User: How does a nanobody grip a site where tyrosines and leucines lie among small polar residues, with both positive and negative charges nearby? The target is large ribosomal subunit protein uL18 from Hydrogenobaculum sp.

Target: MKLTREEKRIKRHRRIRKKISGTASRPRLCMYRSLNAFYASLVDDITGNAILTVSSLGKEYVDATGKRGGKSIEAVQKVAEILVQKAKEKGIDKAVFDRSGYLYHGKVKAFAEKCRELGLIN

Starting nanobody: QVQLVESGGGLVQPGGSLRLSCVASGFTEDEEFINAMGWFRQAPGKEREGLSRISRDGSSTTSYSDSVKGRFTISRDNAKNTVYLQMNSLKPEDTAVYYCARGFDLDEPRVFWLYWGQGTQVTVSS

The two are predicted to dock like this:
């Protein structure tokens, strides 16, 4: 039985997680792309809980853009802006980037580069 | 601060019933998309087992693991941000720490679980 595209992503992500872990003071920045939306989270791997999560389905995104959902370059960059703002409000200066089993190009790269530009990741 | 707090655990005889509650707090309007709730358990020496889940929006679905189907019922009260697990016909093998979780539905039937409670002990013995 062949693995689905999502099962392959999950398998790659497990390998990444062997090398990448977050804490409350320097959480793991991860993401997920659904059919209609983009999600990004800061995760404390010691507790196993997210510290915060932002999505193109969230109220702040909808208020800022006038659109609910989406995963275009512009959408992922807006999610990054909101996420970095909320991270600063919680006293989080730096995160460890986790490409979450996605290839580093296109929308994933645009998200990461915006977070880097805003100072959250290296 | 996001919190999930379970309650209602305890000691019960085989064949008895318990109702677990989990109150979610600290979510903002920005996080309303994080609206799936579920129950898990972990017995000593075993891996954590998913028992049931319930989604919020108009296409919401309940599901149960085979080990509890017909005996356990999940429900929720959205006004109180509370999810319940009604556990009937309890057996000694139901002895475990029970955890509440909250996450968001993926496009597939899976849930991405983001938050976990601390757990409440359920012990079923004579």
């Amino acid at each position: 039985m062949k693995l689905t595209r999502e099962e392959k992503r999950i398998k790659r992500h497990r390998r990444i997680r062997k090398k990448i872990s977050g804490t409350a003071s320097r959480p793991r920045l991860c993401m997920y792309r659904s059919l209609n939306a983009f999600y990004a989270s800061l995760v404390d791997d010691i507790t196993g809980n997210a510290i915060l999560t932002v999505s193109s389905l969230g109220k702040e995104y909808v208020d800022a853009t006038g659109k609910r959902g989406g995963k275009s370059i512009e959408a992922v960059q807006k999610v990054a802006e909101i996420l970095v703002q909320k991270a600063k409000e919680k006293g989080i200066d730096k995160a460890v980037f986790d490409r979450s089993g996605y290839l580093y190009h296109g929308k994933v790269k645009a998200f990461a580069e915006k977070c880097r530009e805003l100072g959250l990741i290296n | 601060q996001v919190q999930l707090v379970e309650s209602g655990g305890g000691l019960v005889q085989p064949g008895g019933s318990l109702r677990l509650s989990c109150v979610a707090s600290g979510f903002t309007e920005d996080e309303e998309f994080i609206n799936a709730m579920g129950w898990f358990r972990q017995a000593p020496g075993k891996e954590r087992e998913g028992l049931s889940r319930i989604s919020r929006d108009g296409s919401s679905t309940t599901s149960y693991s085979d080990s509890v189907k017909g005996r356990f019922t999940i429900s929720r009260d959205n006004a109180k941000n509370t999810v319940y697990l009604q556990m009937n016909s309890l057996k000694p093998e139901d002895t475990a720490v029970y955890y509440c979780a909250r996450g968001f539905d993926l496009d597939e039937p899976r849930v991405f679980w983001l938050y976990w409670g601390q757990g409440t002990q359920v012990t079923v013995s004579s």

Model: It has to cover the nonpolar surfaces while leaving polar groups with partners or water. Every structure and outcome here is computed, by comparing modelled interfaces, rather than measured. Numbering is sequential along each chain, not an antibody scheme.

In the binder's CDR1 loop, Phe33 rests against target Tyr39, Thr53, Ser55, Leu57 and Gly58. In CDR3, Phe104 also meets target Tyr39, Arg110 forms a salt bridge with target Glu6, and Leu114 makes a backbone hydrogen bond with target Ala50. This start is our working design until a round improves on it.

User: What happens with Phe33→Asp and Asp107→Tyr?

Model: Predicted affinity falls sharply, and the binder has no reliable placement. Aspartate puts a charge where a broad ring lay, while tyrosine replaces a CDR3 residue that hydrogen-bonds to the backbone of target Leu35. Either could be responsible.

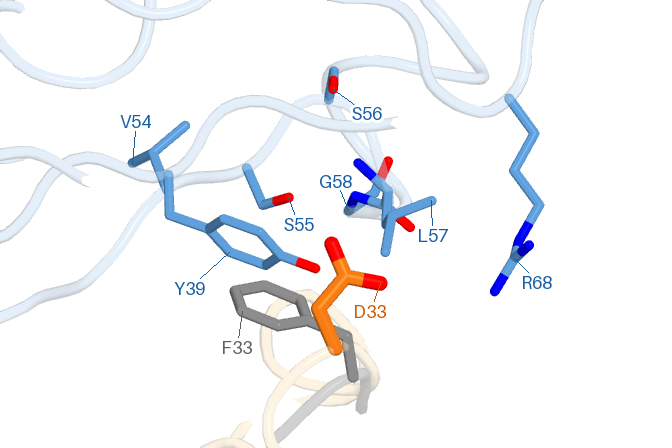
Phe33→Asp is overlaid on the earlier pose near target Tyr39 and Leu57, with the old side chain gray, the new one orange and target residues blue. Only one of the repeated predictions is pictured each time, with dashes for its possible hydrogen bonds; the description keeps to bonds found in a majority of the models.

User: And Phe33→Tyr with Leu114→Met?

Model: This is expected to be a much weaker binder, with no dependable pose. Tyrosine adds a hydroxyl to a well-surrounded ring, and flexible methionine replaces the leucine lying against target Ala50 and Thr53. Their effects cannot be separated.

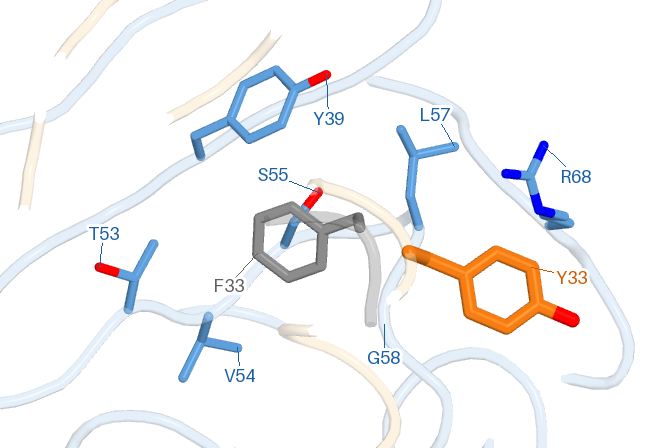
Phe33→Tyr is overlaid on the earlier pose beside target Tyr39, Thr53 and Leu57.

User: What about Glu31→Asp with Leu114→Phe?

Model: By the model, binding is far less likely, and no clear pose emerges. Binder Glu31 in CDR1 only grazes target Leu52 and Thr53. A ring at 114 might crowd the backbone pairing with target Ala50, though that edit is not isolated.

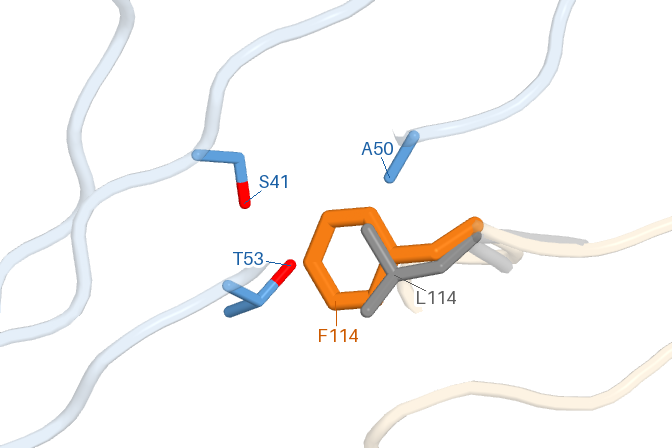
Leu114→Phe is overlaid on the earlier pose near target Ser41, Ala50 and Thr53.

User: How do Glu29→Tyr and Asp107→Gly fare?

Model: Predicted affinity drops steeply, leaving the placement uncertain. The acidic CDR1 residue beside target Lys59 becomes a bulky ring, and the residue against target Ser34 and Leu35 loses its side chain. Glycine may also loosen CDR3.

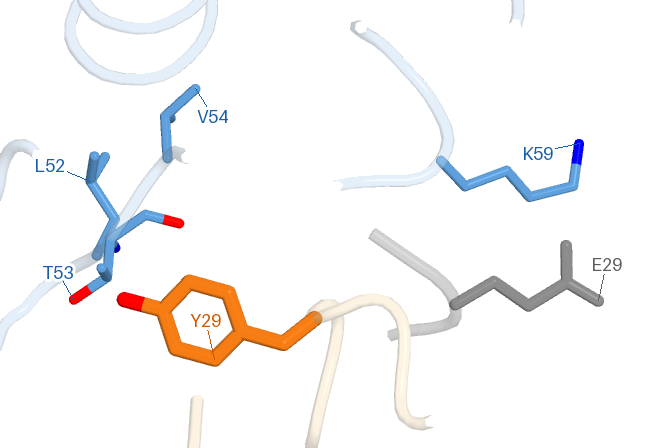
Glu29→Tyr is overlaid on the earlier pose near target Val54 and Lys59.

User: Suppose the edits are Asp30→Gln and Phe33→Tyr.

Model: A much weaker binder is expected, without a trustworthy pose. Binder Asp30 hydrogen-bonds to the backbone of target Glu60 and forms a salt bridge with target Lys86, which neutral glutamine cannot keep. Tyrosine at 33 fares badly again, but again in company.

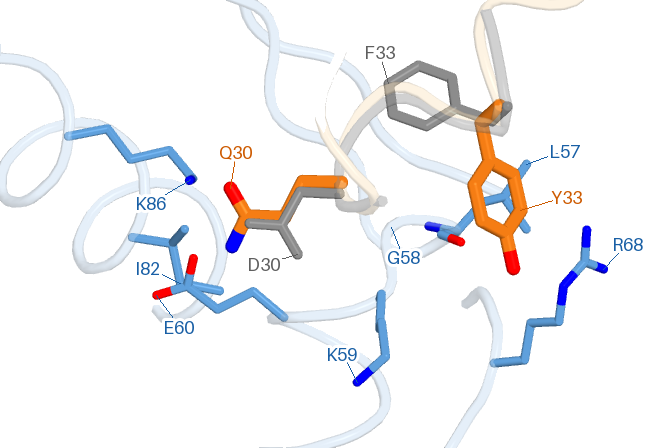
Asp30→Gln and Phe33→Tyr are overlaid on the earlier pose near target Leu57, Glu60 and Lys86.

User: What comes of Asp107→Thr with Tyr115→Phe?

Model: The model makes this far less likely to bind and cannot place it reliably. The edits remove a carboxylate near target Leu35 and a hydroxyl from the CDR3 ring touching target Ala50. Which loss matters is unresolved.

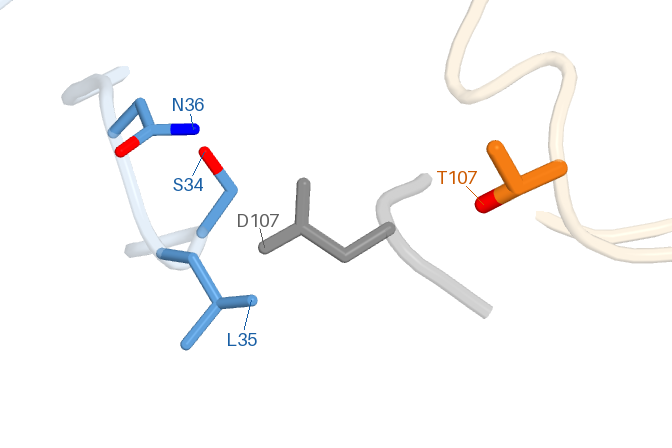
Asp107→Thr is overlaid on the earlier pose beside target Ser34, Leu35 and Asn36.

User: And Phe112→Ile alone?

Model: Predicted affinity falls a long way, with no settled pose. This CDR3 phenylalanine has no consistent target contact, so contacts do not explain the result. It may support the loop's shape in this design.

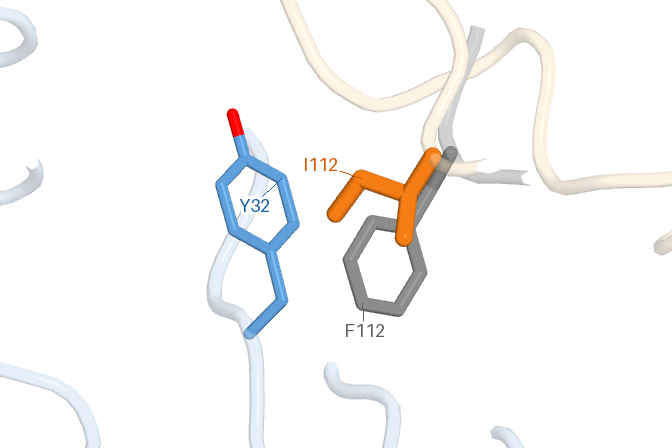
Phe112→Ile is overlaid on the earlier pose near target Tyr32.

User: What does Glu31→His do?

Model: Predicted affinity is about unchanged. Histidine rests on target Thr53, which glutamate only brushed, and the pose shifts. Binder Asp30 trades its hydrogen bond to target Glu60 for bonds to target Ser55, while binder Phe33 leaves target Thr53. Gains and losses seem to cancel, and the start remains the working design.

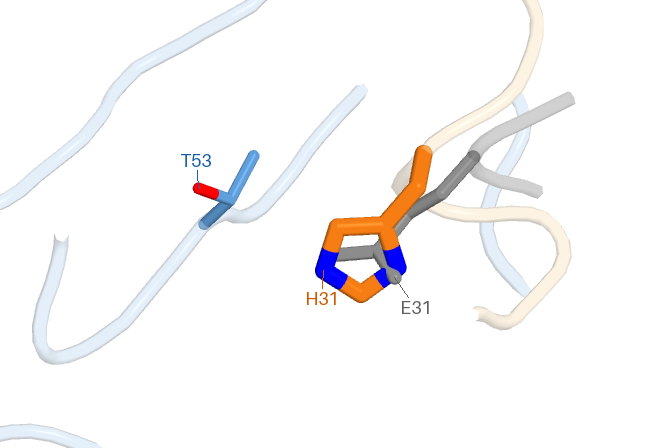
Glu31→His appears beside target Thr53, with the old binder overlaid on the new pose.

User: How about Glu31→Asp with Phe33→Val?

Model: It is expected to bind much more weakly, and its position is undetermined. Aspartate shortens a marginal contact residue. Valine stays nonpolar but probably cannot span the surface from target Tyr39 to Leu57.

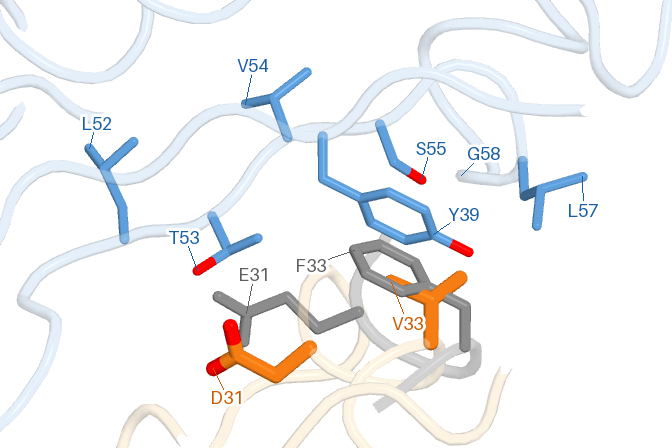
Phe33→Val and Glu31→Asp appear with target Tyr39, Thr53 and Leu57.

User: And Glu31→Thr with Phe33→Asn?

Model: Binding becomes far less likely in the model, with no convincing pose. Threonine removes a peripheral charge, and asparagine replaces the ring with a small polar amide. Lost packing at 33 is a plausible cause, though both edits may contribute.

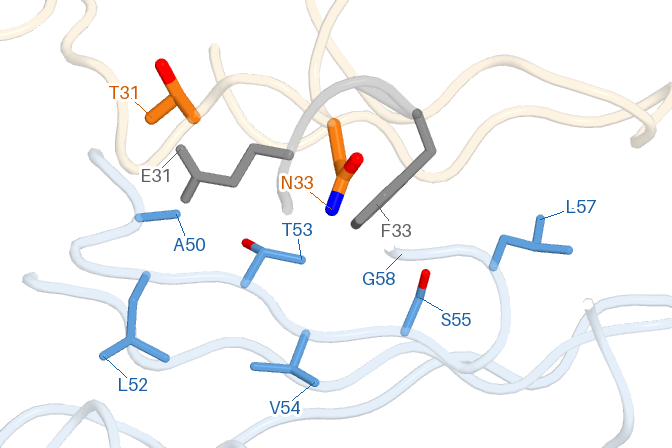
Phe33→Asn and Glu31→Thr appear with target Leu52, Thr53 and Leu57.

User: What happens with Phe104→Leu?

Model: Predicted affinity rises greatly, and this becomes the working design. Leucine keeps the contact with target Tyr39. Elsewhere, binder Arg110 gains a hydrogen bond to the backbone of target Arg33, despite approaching the like-charged target Arg9, and binder Tyr115 reaches target Asn49. The smaller side chain may let CDR3 settle more closely.

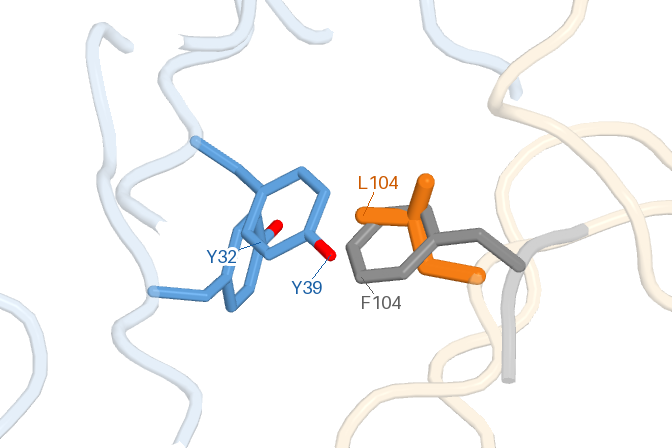
Phe104→Leu appears with target Tyr32 and Tyr39.

User: What of Glu29→Ser with Phe112→Ile?

Model: This is expected to be a stronger binder, and both edits are carried forward. Serine largely withdraws from target Lys59. Binder Phe112 now lies against target Tyr32, and isoleucine preserves that contact, while binder Leu106 gains target Ser34. Since Phe112→Ile alone harmed the start, its effect apparently depends on binder Leu104, Ser29 or both.

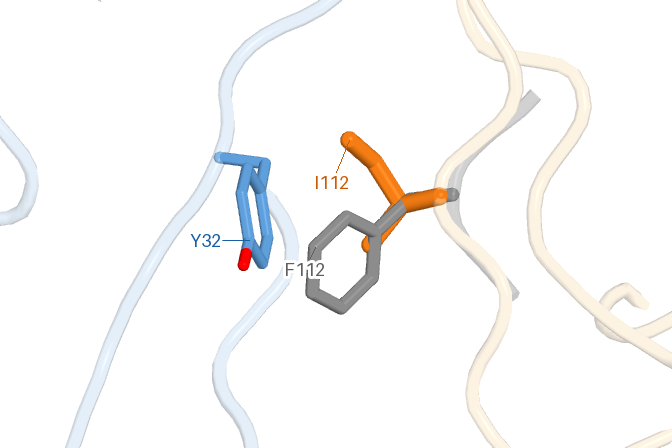
Phe112→Ile appears beside target Tyr32.

User: And Asp107→Lys with Pro109→Asp?

Model: Predicted affinity rises, so both join the working design. Lysine gives up aspartate's contacts with target Ser34 and Leu35, CDR3 position 109 has no lasting contact before or after, and binder Leu106 leaves target Tyr32. The contacts do not explain this gain.

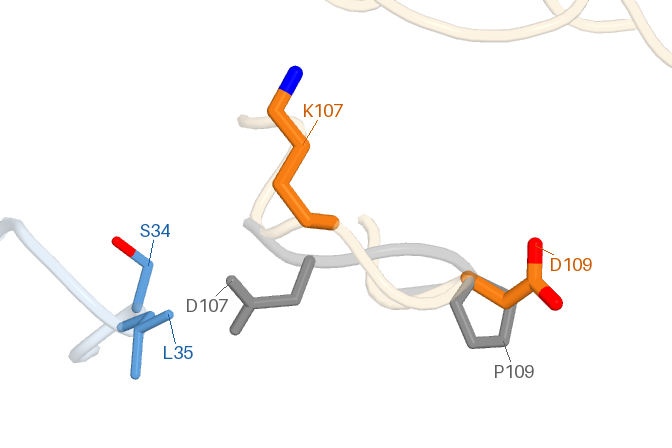
Asp107→Lys and Pro109→Asp appear with target Ser34 and Leu35.

User: How do Asp30→Glu and Phe33→Thr compare?

Model: The pair is much less likely to bind, by the model. Glutamate stays near target Glu60 and adds contacts with target Gly58 and Lys86. Threonine, however, retains only target Leu57 from the ring's broad footprint, a loss that probably outweighs those additions.

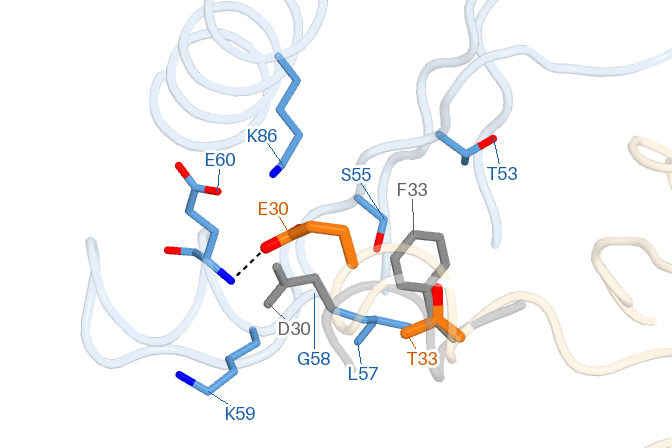
Asp30→Glu and Phe33→Thr appear with target Leu57, Gly58, Glu60 and Lys86.

User: What does Ile112→Tyr give?

Model: A large fall in predicted affinity. Tyrosine still touches target Tyr32 and adds hydrogen bonds to target Glu6 and Arg9, so the contacts offer no clear explanation. Perhaps those bonds fail to repay the cost of taking polar groups out of water.

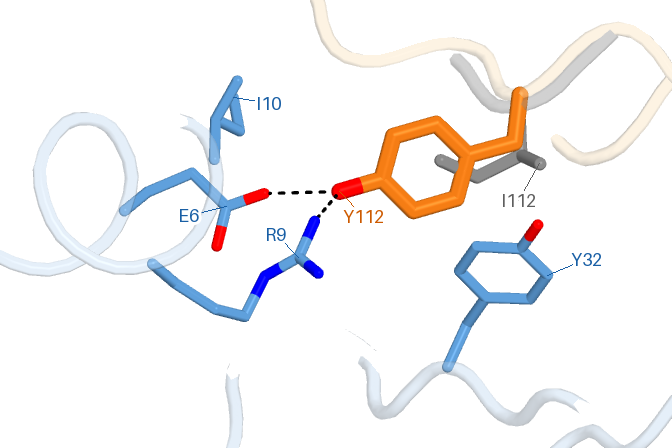
Ile112→Tyr appears with target Glu6, Arg9 and Tyr32.

User: And Asp30→Lys?

Model: The variant is expected to be a far weaker binder. Lysine replaces a like-charge encounter with target Glu60 with a salt bridge, which alone should help. It also touches target Lys59, so repulsion or its greater length may be the cost.

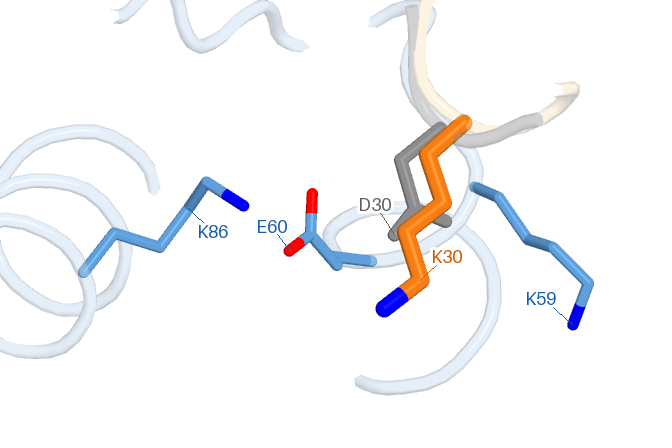
Asp30→Lys appears with target Lys59, Glu60 and Lys86.

User: What about Leu106→Gln with Tyr115→His?

Model: Predicted affinity drops heavily, and the binder adopts a different pose. Position 106 abandons target Ser34 and Tyr39 for a hydrogen bond to target Arg28, while 115 loses target Asn49 and Ala50. One or both original side chains probably help seat CDR3.

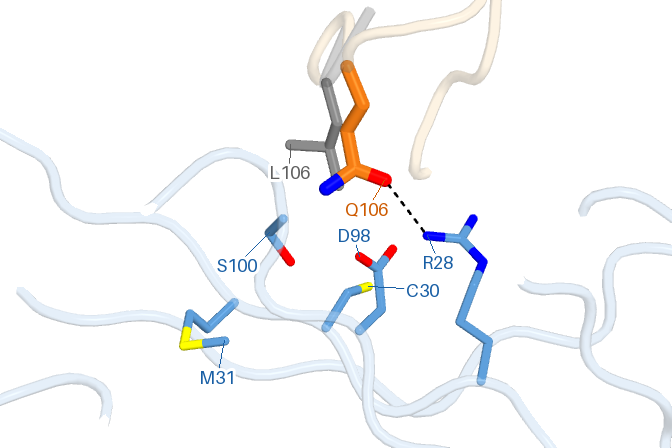
Leu106→Gln appears near target Arg28, with the old binder overlaid on the new pose.

User: How does Ile34→Asn fare?

Model: It is less likely to bind, by the model. This CDR1 position goes from skimming target Thr53 to skimming target Tyr39 and Leu57. Binder Tyr115 gains a hydrogen bond to target Thr53, but binder Phe33, Leu114 and Tyr115 each lose some packing. Isoleucine may help position those residues.

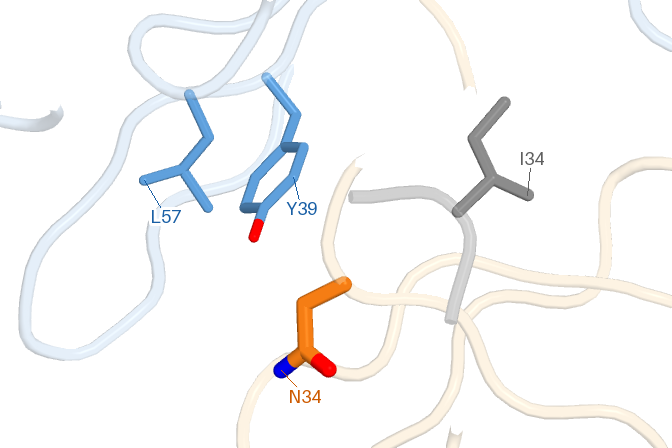
Ile34→Asn appears near target Tyr39 and Leu57, with the old binder overlaid on the new pose.

User: Which design ranks highest overall?

Model: The working design carrying Glu29→Ser, Phe104→Leu, Asp107→Lys, Pro109→Asp and Phe112→Ile. It is expected to bind far more strongly than the start, and its interface is confidently modelled.

Sequence: QVQLVESGGGLVQPGGSLRLSCVASGFTSDEEFINAMGWFRQAPGKEREGLSRISRDGSSTTSYSDSVKGRFTISRDNAKNTVYLQMNSLKPEDTAVYYCARGLDLKEDRVIWLYWGQGTQVTVSS

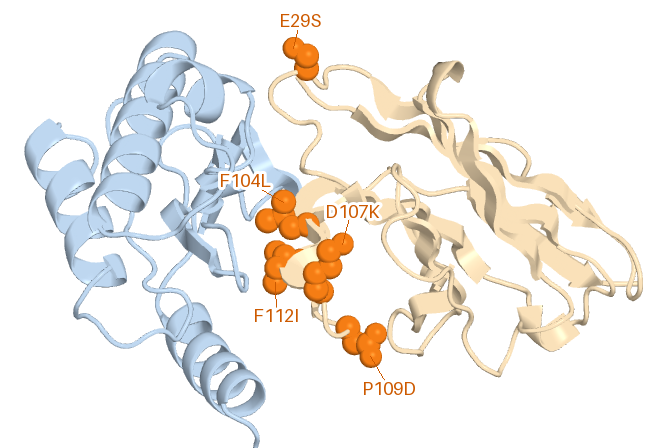
The final complex shows the target in pale blue and the binder in pale orange, with side chains that differ from the start as orange spheres.

User: So what does this target want from a binder?

Model: The predictions favor nonpolar cover over its strands and adjoining loops. That means binder Phe33 across the target's Tyr39 and Leu57 surface, with Ile34 beside it, and leucine rather than phenylalanine at 104. Binder Leu106 shares target Tyr39, and Ile112 suits target Tyr32 in the final sequence context. Binder Leu114 and Tyr115 cover target Ala50, while the backbones of Leu114 and framework Trp116 hydrogen-bond to that strand. Among charges, they favor keeping binder Arg110 against target Glu6, and aspartate over lysine at 30.

They disfavor tyrosine at 112 and asparagine at 34. Every replacement at binder positions 33, 106, 114 and 115 also lowers predicted affinity, although always alongside another edit. An added hydrogen bond or salt bridge is not enough here to expect a stronger binder.